Reshaping a minibinder for the RNA methyltransferase At5g10620

A glutamate stands out at this site, a negative charge on a helix shared with oily isoleucine and valine side chains. It belongs to the target, the RNA methyltransferase At5g10620 from Pentapetalae, of which the sequence below may be one domain. The binder is a helical miniprotein of 66 residues. All structures and effects on binding are computed, not measured.

Target: MAPSLSASLYTKNSTPCPGRRSKYTGQSVRALPIRILTVGKKRSRGLQLLVDEYIDKLRYYCCVDDIQIRSNPKNARDVRAQIEDEDMDVMGLIRFDDWVVMLDEHGLDIRSDQMADLLGDAGNTGASRLSFCIGGPYGHGQQLRERANISIKLSSMVLNHQIALIVLIEQLYRKLAGKTLGYAAYA

Starting binder: MTRDQRIYRRLRRLLESVLRNFPDLSPRTKRGLAETLAEALAEAADDEQLRREGAADFFEMARRAS

Modelled complex:
């Protein structure tokens, strides 16, 4: 068998998954590989540096992929066509066995402890990975909305997708590293 | 507390959390974060004095952490 696809699944080393090390809460929590899918414009250099440093620290605890989907800047089409194009790109990156968390301003307003519950519950669902989806300036498309397992907002005061990304990666780090304060730091 | 003050406090707490959790971020990255948060405050808050004072606070926090 000469399986370039199977070799990708069997021998892939481009995003190594370090062993799970965070058990300091006294509970066994299965840390699924995490994908962060962002739709938007190219990030500023400063934001990209922060995200890259955060992702490096997160990778101590689990596999993390940072996937950027361009907000179709070369096609100045109408808003609906842009949403549909972005939606198709996002859906092409989602597998049937993903647990999909859609970040949306109309989603469930969750606290910091509820984020930890979400991470633990996803590990118990039989899903193979956790995919967090942050939409572009016009929001998510219908296919992703129908596919998402849960729709959340990280804070009622999250103002744009750049801040949502910073909040998400900070909260993921706090929960995986066991640095939970027991209340939402952003309320 | 006003809506604008809540926005400022939320962004400030995010900055504090990042700086506390990652004291070894480069000074350039810490400044970049402060810039990003100052821009978010300026876009969201209506109170011009709060926007100026908040931005100055974010940059000072990043500088002290460096």
């Amino acid at each position: 068998m000469a399986p370039s696809l199977s070799a990708s699944l069997y021998t892939k080393n481009s995003t190594p998954c370090p062993g799970r090390r965070s058990k300091y809460t006294g509970q066994s929590v299965r840390a699924l590989p995490i994908r962060i899918l962002t739709v938007g414009k190219k990030r500023s250099r400063g934001l990209q540096l922060l995200v890259d440093e955060y992702i490096d620290k997160l990778r101590y605890y689990c596999c993390v992929d940072d996937i950027q989907i361009r907000s179709n800047p070369k096609n100045a089409r109408d808003v609906r066509a842009q949403i549909e194009d972005e939606d198709m790109d996002v859906m092409g990156l989602i597998r049937f066995d993903d647990w999909v968390v859609m970040l949306d301003e109309h989603g469930l307003d969750i606290r910091s402890d509820q984020m930890a519950d979400l991470l633990g519950d996803a590990g118990n669902t039989g899903a193979s990975r956790l995919s967090f989806c942050i939409g572009g300036p016009y929001g998510h498309g219908q296919q992703l909305r129908e596919r998402a397992n849960i729709s959340i907002k990280l804070s009622s005061m999250v103002l744009n997708h750049q801040i949502a990304l910073i909040v998400l990666i900070e909260q993921l780090y706090r929960k995986l590293a066991g640095k939970t304060l027991g209340y939402a730091a952003y309320a | 507390m006003t809506r604008d003050q809540r926005i400022y406090r939320r962004l400030r707490r995010l900055l504090e959390s990042v700086l506390r959790n990652f004291p070894d971020l480069s000074p350039r990255t810490k400044r970049g974060l402060a810039e990003t948060l100052a821009e978010a405050l300026a876009e969201a808050a209506d109170d011009e004095q709060l926007r100026r004072e908040g931005a100055a606070d974010f940059f000072e926090m990043a500088r002290r952490a460096s």

That glutamate is E170, on the target helix carrying I163, I166 and V167. The site also includes a helix bearing L50, E53, Y54 and K57, and a loop bearing M157 and L159. The binder meets it with its first two helices and the loop between them. Each step mutates the parent, the best design so far, and is compared with it.

Step 1. What happens with L14F in the binder's first helix and T29L in its second?

Prediction: The variant is expected to bind far more weakly, with no reliable pose. In the parent, L14 rests on the target's I166 and V167, while T29 lies against L49 and L50 and hydrogen-bonds to E53. Phenylalanine adds bulk and leucine cannot make that hydrogen bond, so either could be responsible.

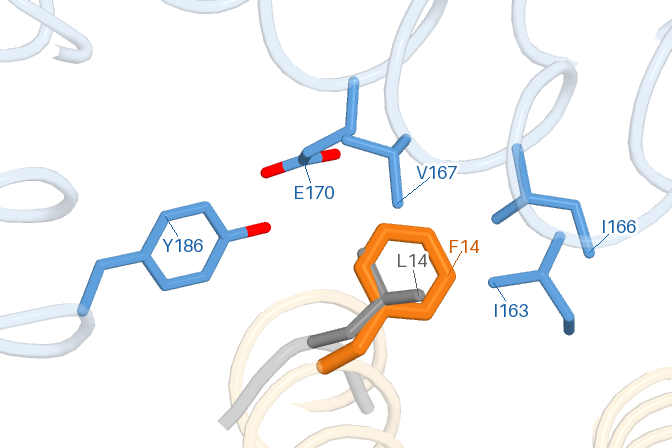
L14F near the target's I166 and V167, with the old side chain gray, the new one orange and target residues blue. The close-ups each come from a single predicted structure, whose polar contacts are dashed; the discussion ignores those that don't recur across predictions.

Step 2. How does the binder fare with D24A in its loop and A44L in its second helix?

Prediction: Computed affinity falls. D24 forms a salt bridge with the target's K57, whereas alanine only grazes E53. Position 44 contacts the target's L159 before and after. The lost charge pair is the likelier cause, though the mutations are not separated.

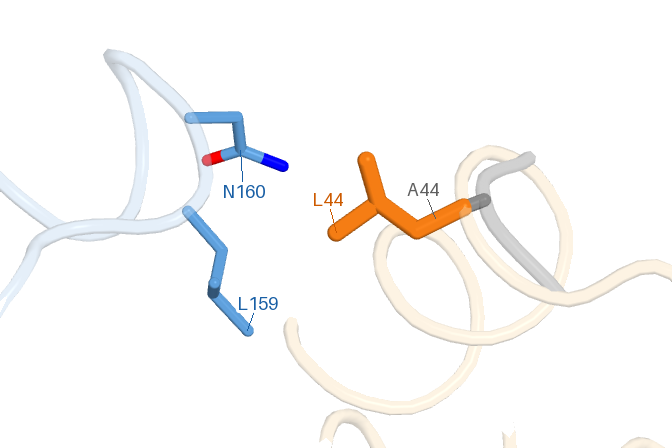
A44L beside the target's L159 and N160, with the old binder laid onto the new pose.

Step 3. What does L14F do alone?

Prediction: Modelled affinity drops steeply, again without a dependable pose. This mutation is therefore enough for a loss like that in step 1. Both side chains are hydrophobic, so shape is the probable issue: a broad, rigid ring may not fit where leucine meets the target's I166 and V167.

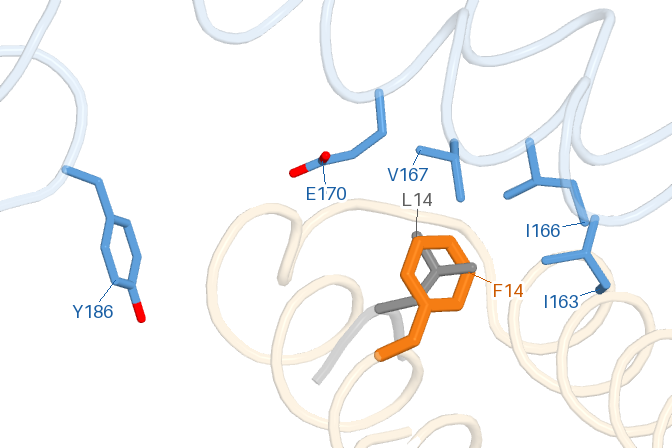
L14F with the target's I163, I166 and V167.

Step 4. What follows from R28H and L37A, both in the second helix?

Prediction: The binder is predicted to bind more weakly. R28 lies against the target's R45 and L49, despite sharing R45's positive charge, and L37 brushes I163. Neither replacement keeps a steady contact. The pose shifts, bringing the binder's T36 against the target's I166. Any relief from charge repulsion apparently fails to offset the lost packing.

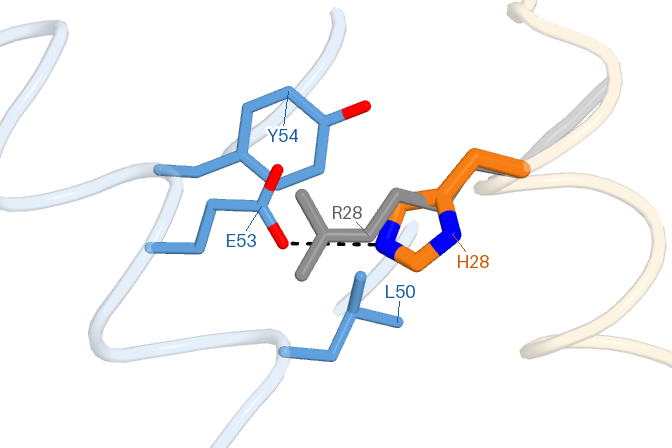
R28H with the target's L50, E53 and Y54, the old binder laid onto the new pose.

Step 5. What is the effect of R3K and L11R in the first helix?

Prediction: Expected affinity falls sharply, and the binder cannot be placed with confidence. R3 only skims the target's M157, and lysine preserves its charge. L11 sits on the target's I163, so introducing a charge at this oily contact is the more plausible culprit.

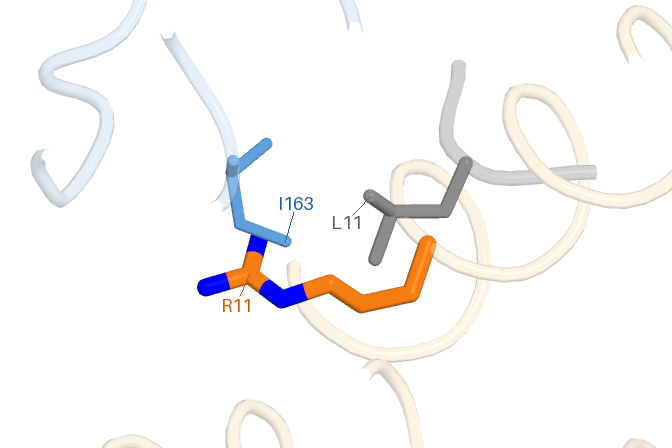
L11R near the target's I163.

Step 6. How does F22V in the binder's loop change things?

Prediction: This variant is predicted to bind much more tightly and becomes the parent. Valine keeps phenylalanine's partners, the target's Y54, K57 and Y173. Nearby, the binder's S26 gains hydrogen bonds to the target's E53, including through the backbone. A compact hydrophobic side chain may let the loop settle closer while still fitting between the tyrosines.

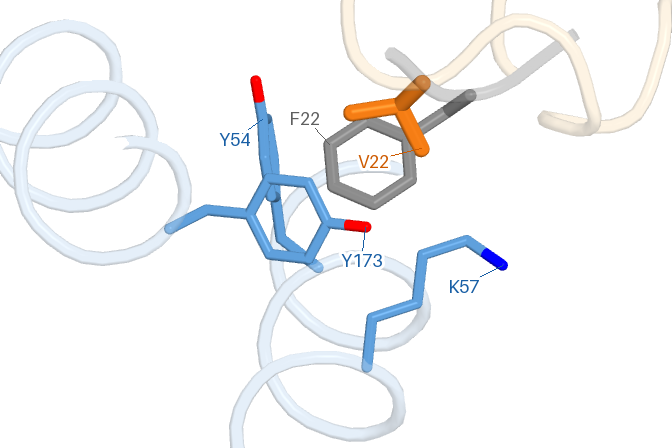
F22V among the target's Y54, K57 and Y173.

Step 7. What about V18A in the first helix, with V22K in the loop?

Prediction: There is a large fall in predicted affinity. V18 contacts the target's Y54 and E170, but alanine hardly reaches Y54. Lysine at 22 keeps Y54 and Y173 and loses the target's K57, which may repel it. The binder's R10 gains a hydrogen bond to the target's S155, seemingly too little to compensate.

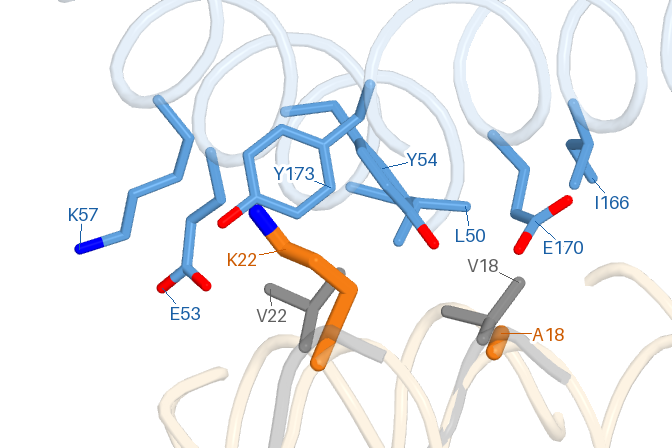
V22K and V18A with the target's Y54, K57, E170 and Y173.

Step 8. What does R51V do in the binder's third helix?

Prediction: Modelled affinity falls. Neither residue makes steady contact with the target, although the binder's V18 loses its contact with the target's E170. The contacts offer no clear explanation. Valine favors helices less than arginine does, so an effect on the binder's own fold is possible.

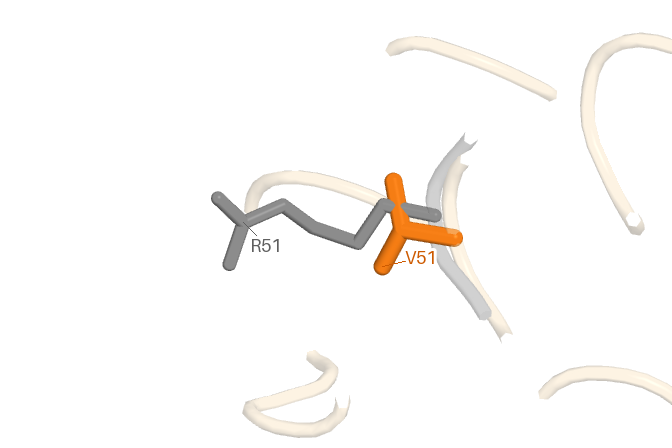
R51V, with no target residue close enough to be drawn.

Step 9. How do L14H in the first helix and E43D in the second work out?

Prediction: The pair is predicted to bind far more weakly, leaving the pose uncertain. Histidine brings a polar ring where leucine covers the target's I166 and V167. E43 hydrogen-bonds to the target's N160, which the shorter aspartate might not reach. Step 3 casts suspicion on position 14, but both may contribute.

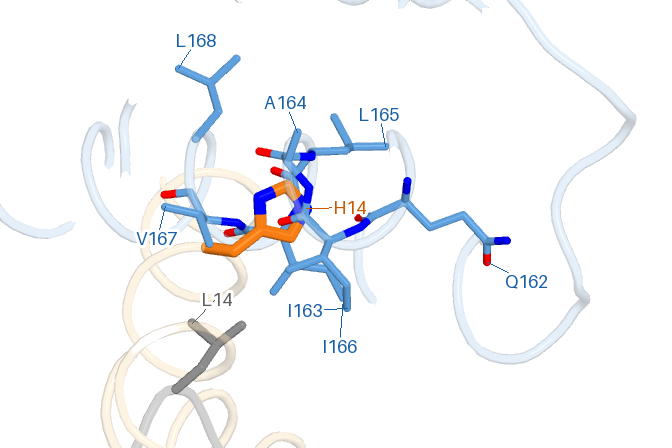
L14H near the target's I163, I166 and V167, with the variant laid onto the parent's pose.

Step 10. What comes of the neighboring first-helix mutations R10H and L11V?

Prediction: Computed affinity plunges, and no trustworthy pose emerges. In the parent, R10 hydrogen-bonds to the target's S156 and lies along M157, while L11 covers I163. Both replacements are shorter and may leave this patch poorly filled.

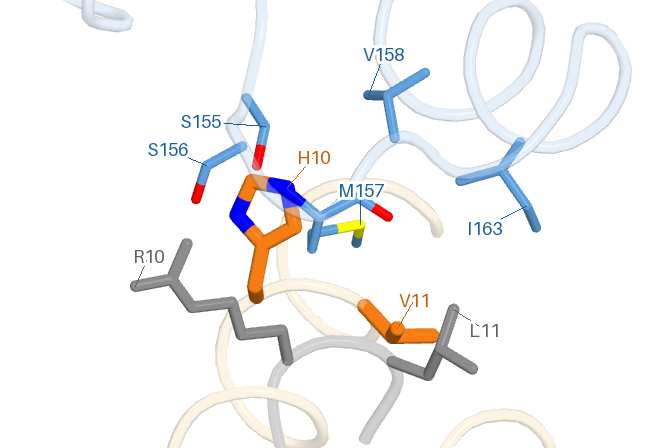
R10H and L11V near the target's S156, M157 and I163, with the variant laid onto the parent's pose.

Step 11. How does the second helix respond to L37R and E43H?

Prediction: The variant is expected to bind much more weakly, and its placement is unreliable. L37 lightly touches the target's I163 and I166, an oily setting for arginine's charge, and it may also support the binder's core. Histidine may forfeit E43's hydrogen bond to the target's N160. Their shares cannot be separated.

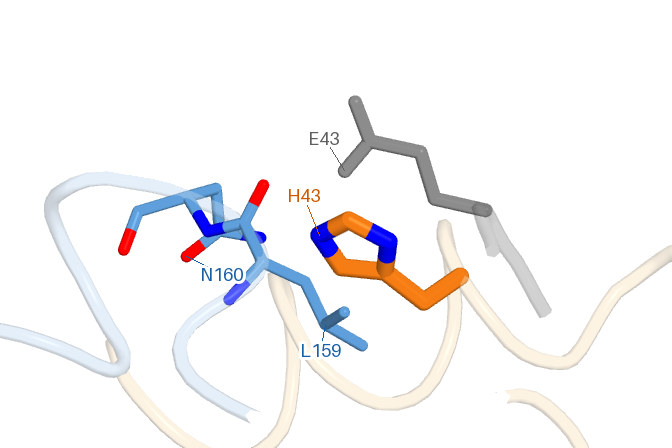
E43H near the target's L159 and N160, with the variant laid onto the parent's pose.

Step 12. What happens when R10F in the first helix accompanies N21D in the loop?

Prediction: Modelled affinity rises, and both mutations enter the parent. F10 gives up arginine's hydrogen bond to the target's S156 but spreads over S155, M157 and I163, a largely nonpolar surface suited to a ring. D21 trades asparagine's hydrogen bond to the target's E170 for a like-charge approach, stays against the positive R174 and adds Y173. The binder's S17 now rests on E170, while its R20 nears the like-charged R174. The gain belongs to the pair.

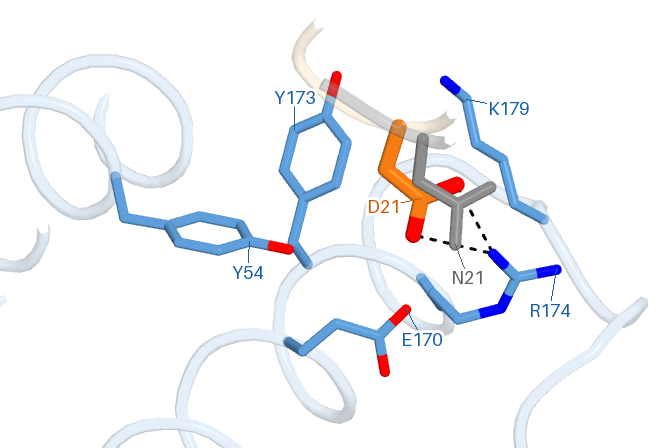
N21D with the target's E170, Y173 and R174.

Step 13. What does L14N do in the first helix?

Prediction: A steep fall in affinity is predicted, with no credible pose. Asparagine is close to leucine in size, but its amide would find no hydrogen-bonding partner in the side chains of the target's I166 and V167. Position 14 appears to need hydrophobicity as well as fit.

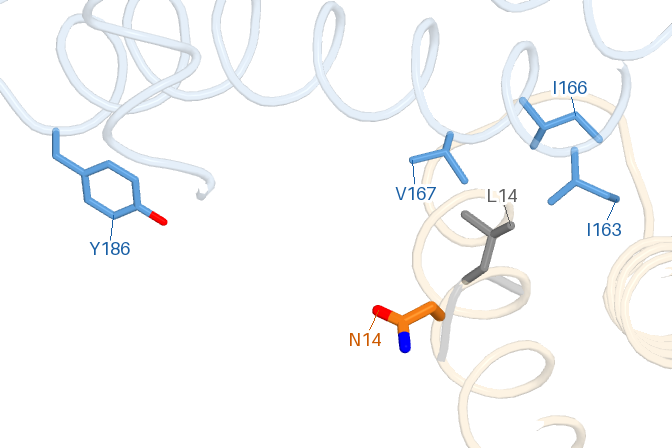
L14N near the target's I163, I166 and V167.

Step 14. How about L14M in the first helix and A40S in the second?

Prediction: This design is predicted to bind more weakly. M14 retains the target's I166 and V167 and also reaches I163 and Y186. S40 keeps alanine's contact with I163 and adds a hydrogen bond to the target's N160. Elsewhere, the binder's S17 and D21 lose their packing on the target's E170 and Y173, respectively. Flexible, oily methionine seems better tolerated than the other replacements at 14, but new local contacts may come at a cost farther along.

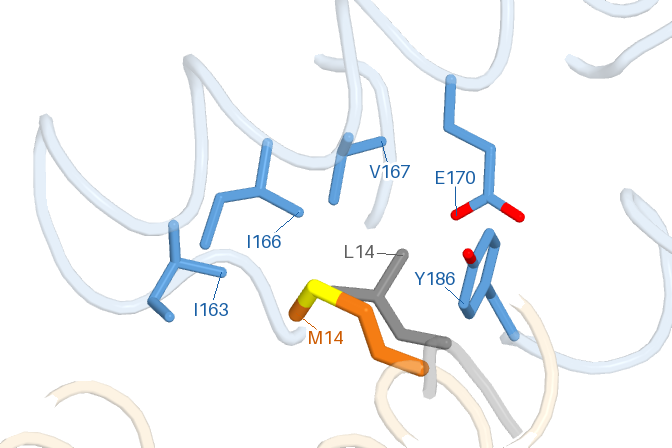
L14M with the target's I163, I166, V167 and Y186.

Step 15. What results from L25E in the loop and L33M in the second helix?

Prediction: Expected affinity falls a long way, and the pose is in doubt. Both leucines lean on the target's L50, and L25 also contacts E53. Glutamate would put a negative charge beside both an oily residue and another acid, probably a harsher change than methionine at 33.

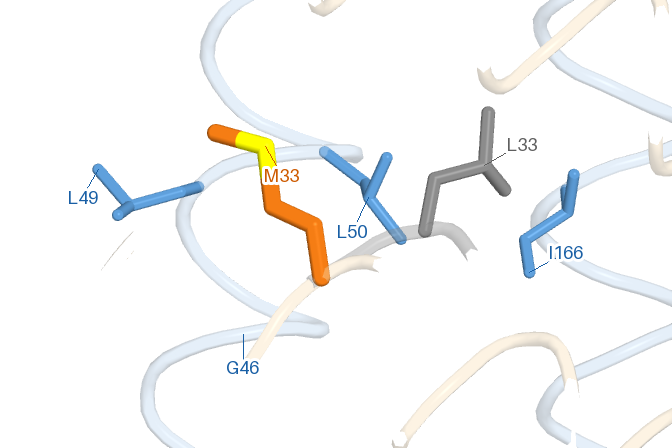
L33M near the target's L49, L50 and I166.

Step 16. What is the effect of S26A in the loop with T36V in the second helix?

Prediction: The variant is predicted to bind more tightly and is the new parent. A26 loses serine's side-chain hydrogen bond to the target's E53 but keeps the backbone one. T36 only brushes the target's S44, L47, Q162 and I166, whereas V36 sits against G46 and L47. Replacing threonine's hydroxyl with a methyl plausibly suits that nonpolar spot, though neither mutation is tested alone.

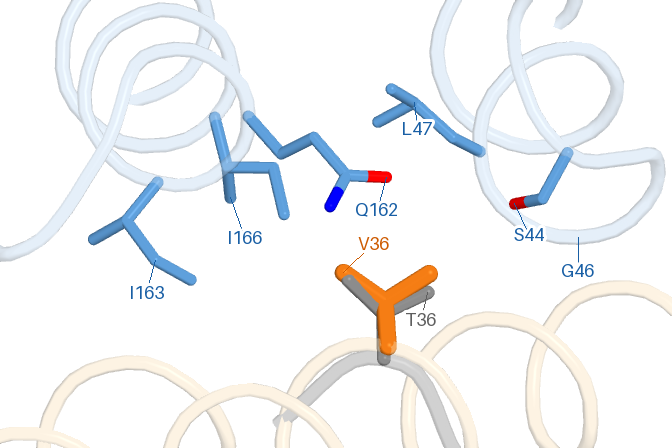
T36V with the target's G46, L47 and I166.

Step 17. How do F10E and V18W in the first helix fare?

Prediction: Computed affinity falls heavily. F10 covers the target's S155, M157, V158 and I163, while glutamate just grazes S156. Position 18 leaves the target's Y54 for I166, V167 and E170. The binder's L25 picks up Y54, but its L11 loses I163 and its L14 loses I166 and V167. Tryptophan may crowd out L14 while glutamate uncovers the oily patch.

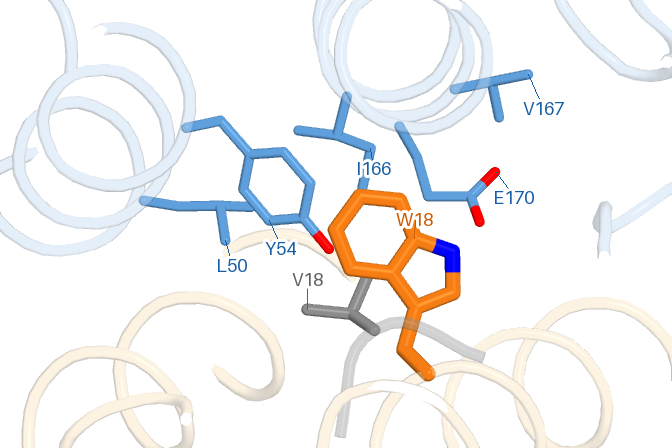
V18W with the target's Y54, I166, V167 and E170.

The best design comes from step 16 and carries R10F, N21D, F22V, S26A and T36V. It is predicted to bind much more tightly than the start, with a confidently modelled interface in which the binder's D21 forms a salt bridge with the target's R174.

Final binder: MTRDQRIYRFLRRLLESVLRDVPDLAPRTKRGLAEVLAEALAEAADDEQLRREGAADFFEMARRAS

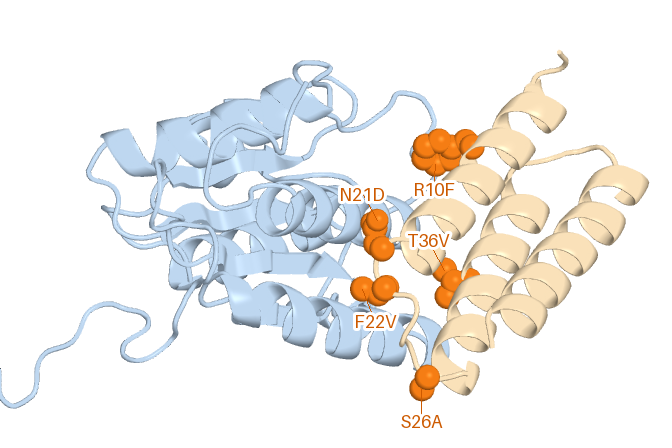
The whole final complex, with the target pale blue, the binder pale orange and side chains that differ from the start as orange spheres.

The predictions favor a well-fitted hydrophobic face on the binder's first helix: leucine at 14 on the target's I166 and V167, leucine at 11 on L159 and I163, phenylalanine at 10 over M157, and valine at 18 on Y54. They favor compact valine at 22 against the target's Y54, K57 and Y173, leucines at 25 and 33 on L50, and valine at 36 against G46 and L47. Around these, the favored design pairs the binder's D24 with the target's K57 and its D21 with R174, and hydrogen-bonds to E53 through T29 and the backbone at 26.

The single mutations at 14 and 22 give the firmest evidence, while most other interface preferences rest on pairs. The predictions argue against rings or polar groups at 14, new charges on the oily contacts, a much smaller or larger residue at 18, and removing the acid at 24.